Edits to a minibinder against a UspA family protein

The target is a nucleotide-binding protein of the UspA family.

Target sequence: MYSDVLMPTDGSRSANGALRHVIEIASQWDATLHVLYVVDTRLARSGPLLETLRDEGRRAVRDVEVAGTQAGLTVVTEVTEGTPHEVILDYASGHGVDMIVMGTHGRTGLDRVVIGSVAERVVRQSPVPVLTVRFREP

Starting binder sequence: DDYVLELVKELFPVLRKILKNSEEPVEYTIYFPKEYQFKDEGKPGWAAYEFSFVKPGGKKAKARVIVFFDDDDRFFIKFEIIDIEEEEEE

All structures and binding effects here are predictions, not measurements, and may be mistaken.

The first mutant, E27D/I81P, left predicted binding essentially unchanged. In the binder's first strand, E27 had made backbone hydrogen bonding and a salt bridge with target R134. The shorter aspartate kept both and added a salt bridge to R136, which P81, in the fourth strand, only grazed. The extra charge pairing brought no net gain, and the starting design stayed.

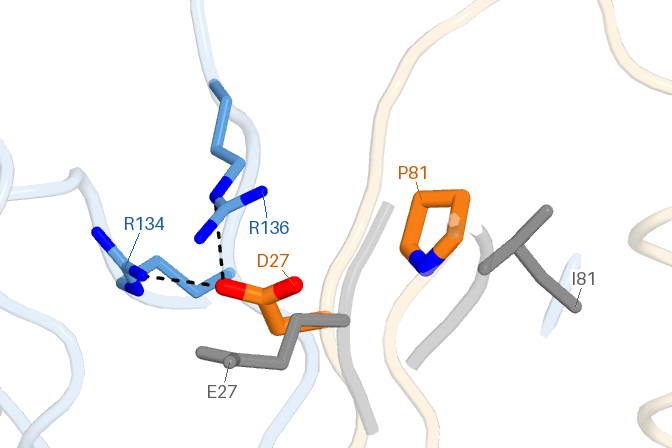
E27D/I81P beside target R134 and R136, with old side chains gray, new ones orange and target residues blue. The close-ups each come from a single predicted structure, whose polar contacts are dashed; the text counts only contacts that most of the models share.

V14I/P33I was a much poorer predicted binder. V14, in the binder's first helix, had rested against target E24, I25 and Q28, and P33, in a loop, against P127, V128 and P129. No reliable complex emerged, though losing proline's rigid ring may have loosened that loop.

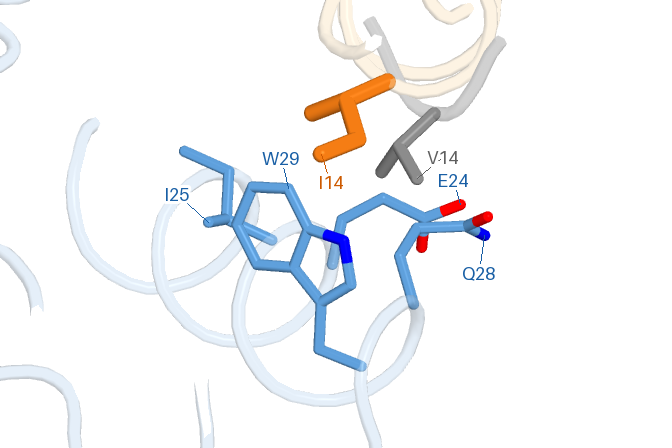
V14I with target E24, I25, Q28 and W29.

E27L/F32Y was predicted to weaken binding. Leucine could not replace the salt bridge to target R134, and tyrosine added a hydroxyl to the loop ring that had lain against target P129. The placement was uncertain, and either edit could have been responsible.

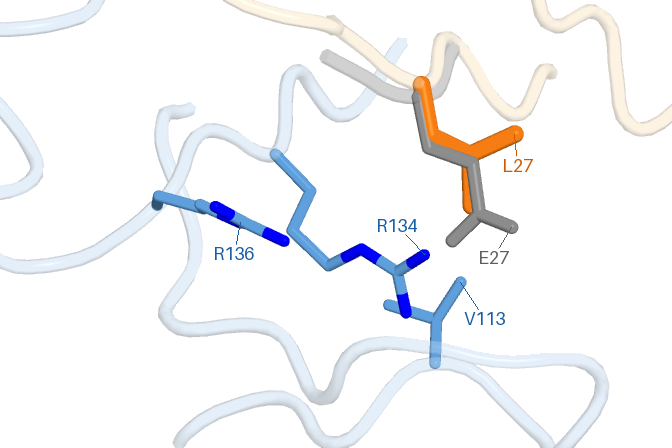
E27L with target V113, R134 and R136.

E27Y/Y28D weakened predicted binding greatly, leaving no dependable pose. Binder Y28 had hydrogen-bonded to target H21 and packed against H21, L131 and V133. The pair removed the acid beside R134 and put one on a largely nonpolar patch, probably a mismatch at both sites.

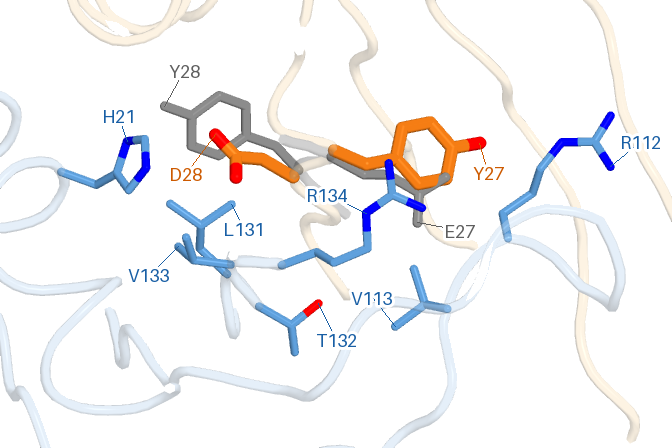
E27Y/Y28D with target H21, L131, V133, R134 and their neighbors.

F32Y/P33D also gave a far poorer predicted binder. Both original loop residues had leaned on the target's nonpolar stretch from P127 to P129. Added polarity plausibly suited that surface badly, although the model offered no clear arrangement to inspect.

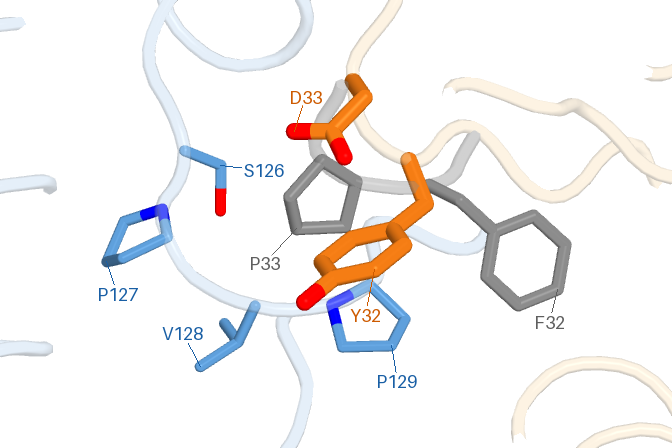
F32Y/P33D with target S126, P127, V128 and P129.

Y36L/R74W was predicted to weaken binding. The binder's loop residue Y36 had only brushed target P127, while R74, in the fourth strand, lay against target R124 despite their like charges. Replacing it with a bulky, uncharged ring did not help in this pairing, and the unresolved pose left the cause open.

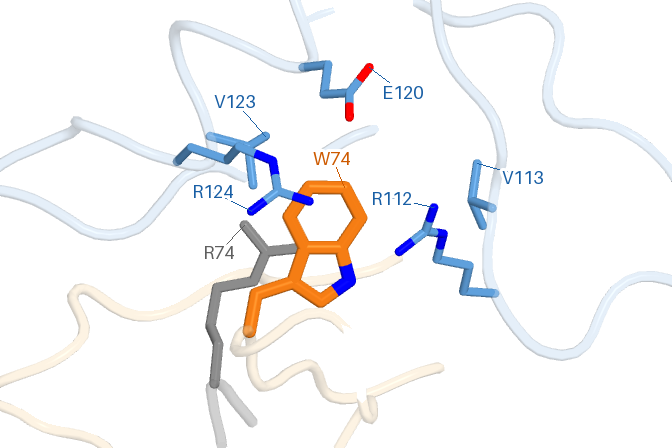
R74W with target E120, V123, R124 and nearby residues.

P25L/E27D was a far better predicted binder. L25, in the first strand, kept proline's backbone hydrogen bonding to target R136, and D27 again formed salt bridges with both R134 and R136. Binder I81 gained a hydrogen bond to R136 through its backbone, while binder L7 lost touch with M99.

Since E27D had made no difference alongside I81P, it is tempting to credit leucine, whose backbone suits a strand better than proline's. But I81P could have masked a benefit, and neither edit was tested alone. Both were carried forward in the best design so far.

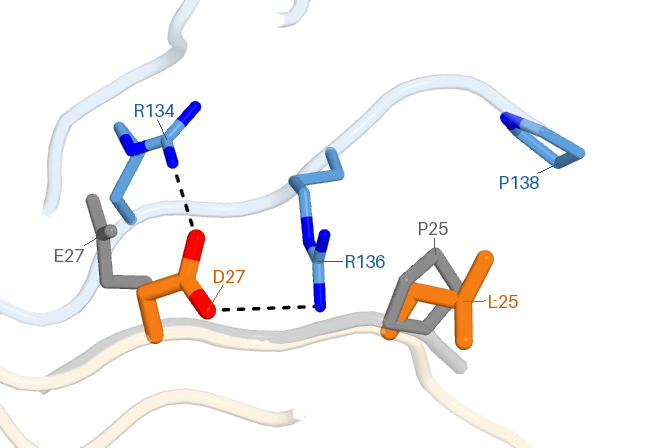
P25L/E27D with target R134, R136 and P138.

Against this new baseline, L7A/Y31F was predicted to weaken binding sharply. Binder L7, in the first helix, had packed against target Y2, W29 and P129. Y31, in the first strand, had covered V123 and T132 and bonded to the backbone of V130. Losing leucine's bulk or tyrosine's hydroxyl could have mattered, but no trustworthy pose remained to tell.

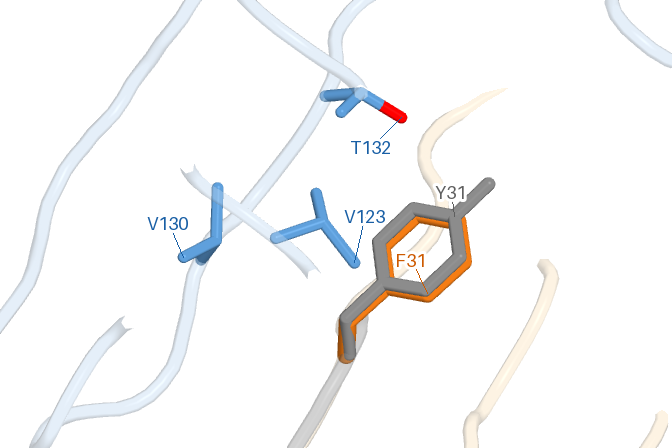
Y31F with target V123, V130 and T132.

Y28L/R74Q was a poorer predicted binder. L28 still touched target V133 but lost H21 and L131, having neither tyrosine's reach nor its hydroxyl. Q74 kept a hydrogen bond to the backbone of target V123 but let go of R124. Binder K17 also lost its salt bridge to target E24.

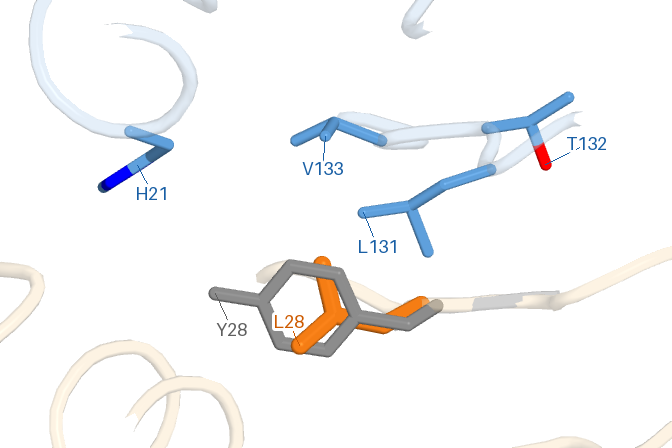
Y28L with target H21, L131, T132 and V133.

With V14S/P33Y, predicted binding became much weaker, and the binder could not be placed reliably. Serine offered less surface to target I25 and its neighbors, and tyrosine put a large ring where compact proline had met P127 to P129. Every mutant that replaced binder P33 had fared badly, though always with a second edit.

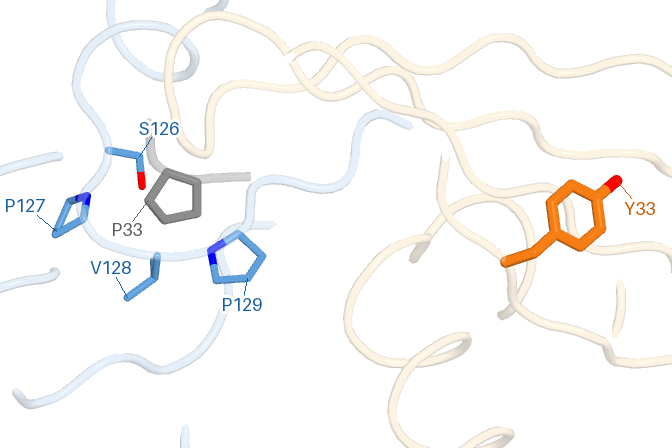
P33Y, laid onto the earlier design's pose, with target S126, P127, V128 and P129.

I18T/L25D made a far poorer predicted binder. In the first helix, I18 had packed against target H21 and E24. Threonine left H21, touched E24 and I25, and hydrogen-bonded to Q28, while binder L7 and E10 lost their packing on W29, suggesting that the helix had slid. D25 kept the backbone link to target R136 and packed against it, but formed no salt bridge.

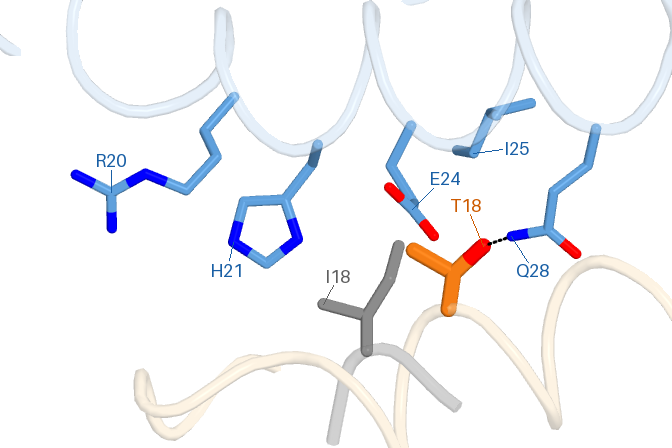
I18T with target R20, H21, E24, I25 and Q28.

E24K/Y28H was predicted to weaken binding substantially. The binder's own E24, in the loop before its first strand, had formed a salt bridge with target R20 and a hydrogen bond with H21. Lysine reversed that charge, and histidine shrank the ring covering L131 and V133. Both were plausible costs, though the pose was too uncertain to confirm either.

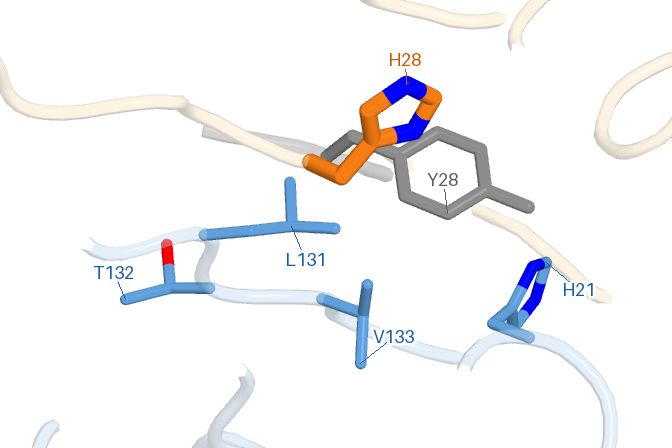
Y28H with target H21, L131, T132 and V133.

V14F/E24Q was a much poorer predicted binder too. F14 merely skimmed target Q28, as though the ring were too large for valine's place. Binder Q24 lost the links to R20 and H21 and took over L25's backbone pairing with target R136, while binder V26 paired with R134. The strand had apparently slipped out of register.

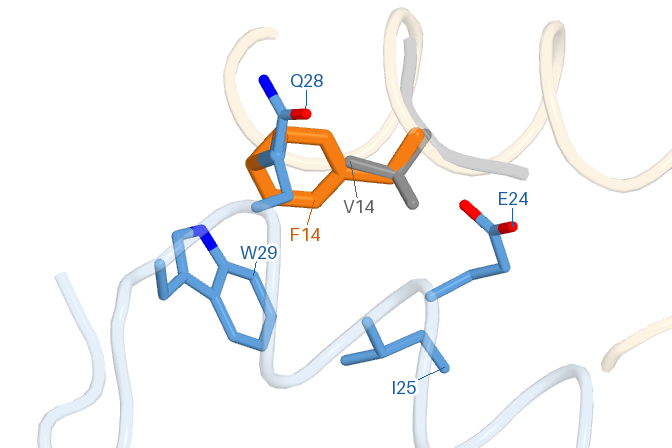
V14F with target E24, I25, Q28 and W29.

V14I/Y28L weakened predicted binding. I14 kept target I25 and Q28 but lost target E24, and L28 again reached only V133. Backbone pairing with target R136 passed from binder L25 to binder E24, so that shift could happen even with the glutamate intact. Two setbacks sharing Y28L cast suspicion on the loss of tyrosine.

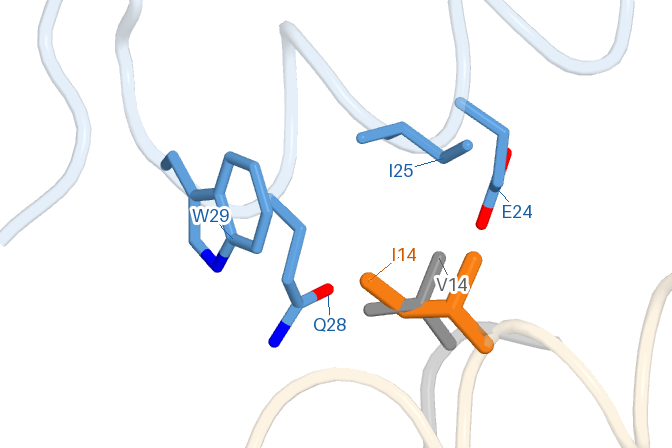
V14I with target E24, I25, Q28 and W29.

E24R/R74K was predicted to weaken binding greatly. Binder R24 gave up target R20 and H21, perhaps through charge repulsion, and lay against P138 instead, pairing with the backbone of R136. Binder V26 left H21 and paired with R134, the same slip as with V14F/E24Q. K74 held the backbone of target V123 but lost R124.

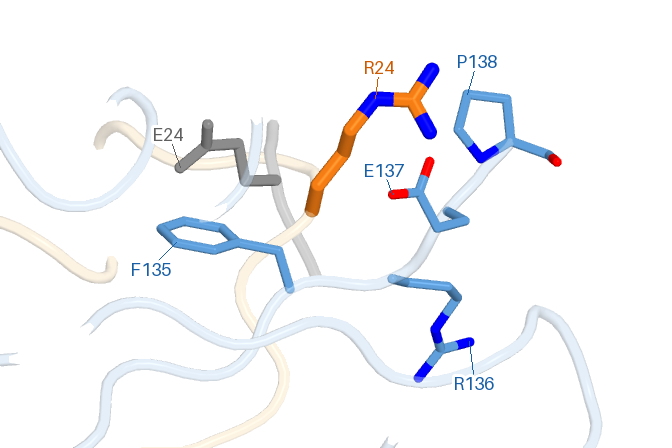
E24R with target F135, R136, E137 and P138, the old binder laid onto the new pose.

L11R/Y31R produced a far poorer predicted binder with no settled pose. L11, in the first helix, had nestled against target I25 and W29, and Y31 against V123 and T132. Charged arginines were probably costly to bury on these mostly nonpolar surfaces.

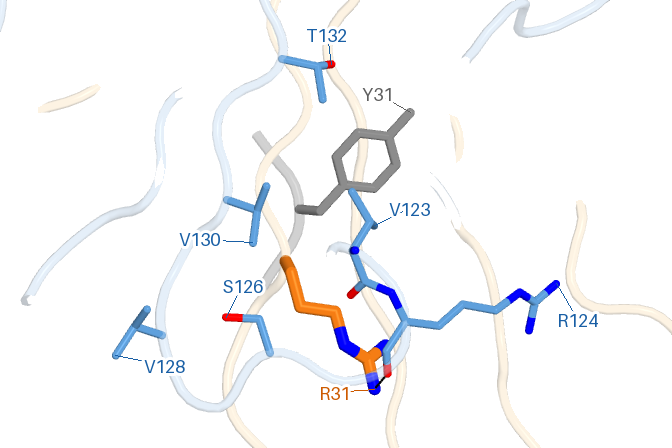
Y31R with target V123, V130, T132 and surrounding residues.

V14I/L15Y was predicted to strengthen binding. I14 kept all of valine's partners, target E24, I25 and Q28, with a slightly larger side chain. Its helix neighbor L15 had only grazed I25 and L131, and Y15 made no lasting target contact. Binder L7 regained M99, while binder R74 lost some contact with V123 and R124. These contacts did not clearly explain the gain, and V14I had earlier appeared in poorer mutants, so the credit went to the pair. Both edits were kept.

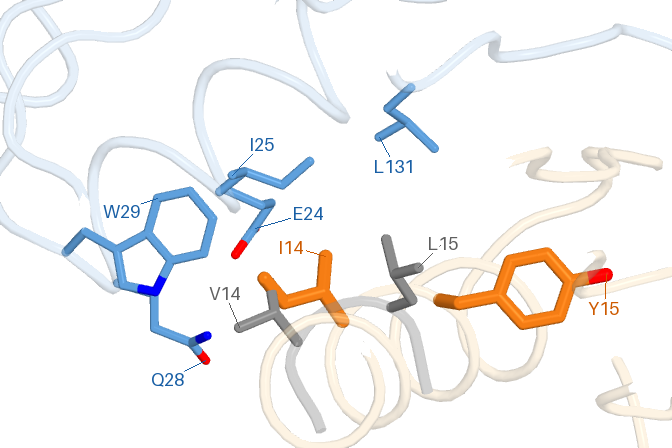
V14I/L15Y with target E24, I25, Q28, W29 and L131.

The overall best design thus carried V14I/L15Y/P25L/E27D. It was a far better predicted binder than the start, with a confidently modelled interface.

Final binder sequence: DDYVLELVKELFPIYRKILKNSEELVDYTIYFPKEYQFKDEGKPGWAAYEFSFVKPGGKKAKARVIVFFDDDDRFFIKFEIIDIEEEEEE

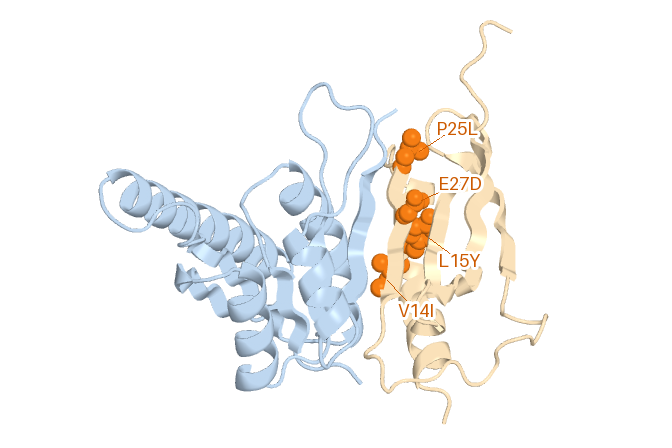
The whole final complex, with the target pale blue, the binder pale orange and side chains that differ from the start as orange spheres.

Because the edits came in pairs, the lessons for single positions are inferences. The predictions favor a binder strand paired in register with the target's V130 to R136, through the backbones of binder L25, D27, T29 and Y31. Along it, they favor leucine at 25 together with aspartate at 27, facing target R134 and R136. They favor tyrosine at 28 to span target H21, L131 and V133, and tyrosine at 31 over V123 and T132. At the strand's ends, they favor an acid at binder position 24 for target R20 and H21, and F32 and P33 against the target's P127 to P129.

On the binder's helix, the predictions favor aliphatic side chains at 7, 11, 14 and 18, covering target Y2, H21, I25 and W29, with I14 accompanied by Y15. Binder K17 paired with target E24, and no mutant replacing binder R74, beside target R124, improved predicted binding. The changes to avoid, on these predictions, are charges on the nonpolar patches, smaller side chains at binder positions 7, 18 or 28, serine or a bulky ring at 14, loss of the acids at 24 and 27, and replacement of P33.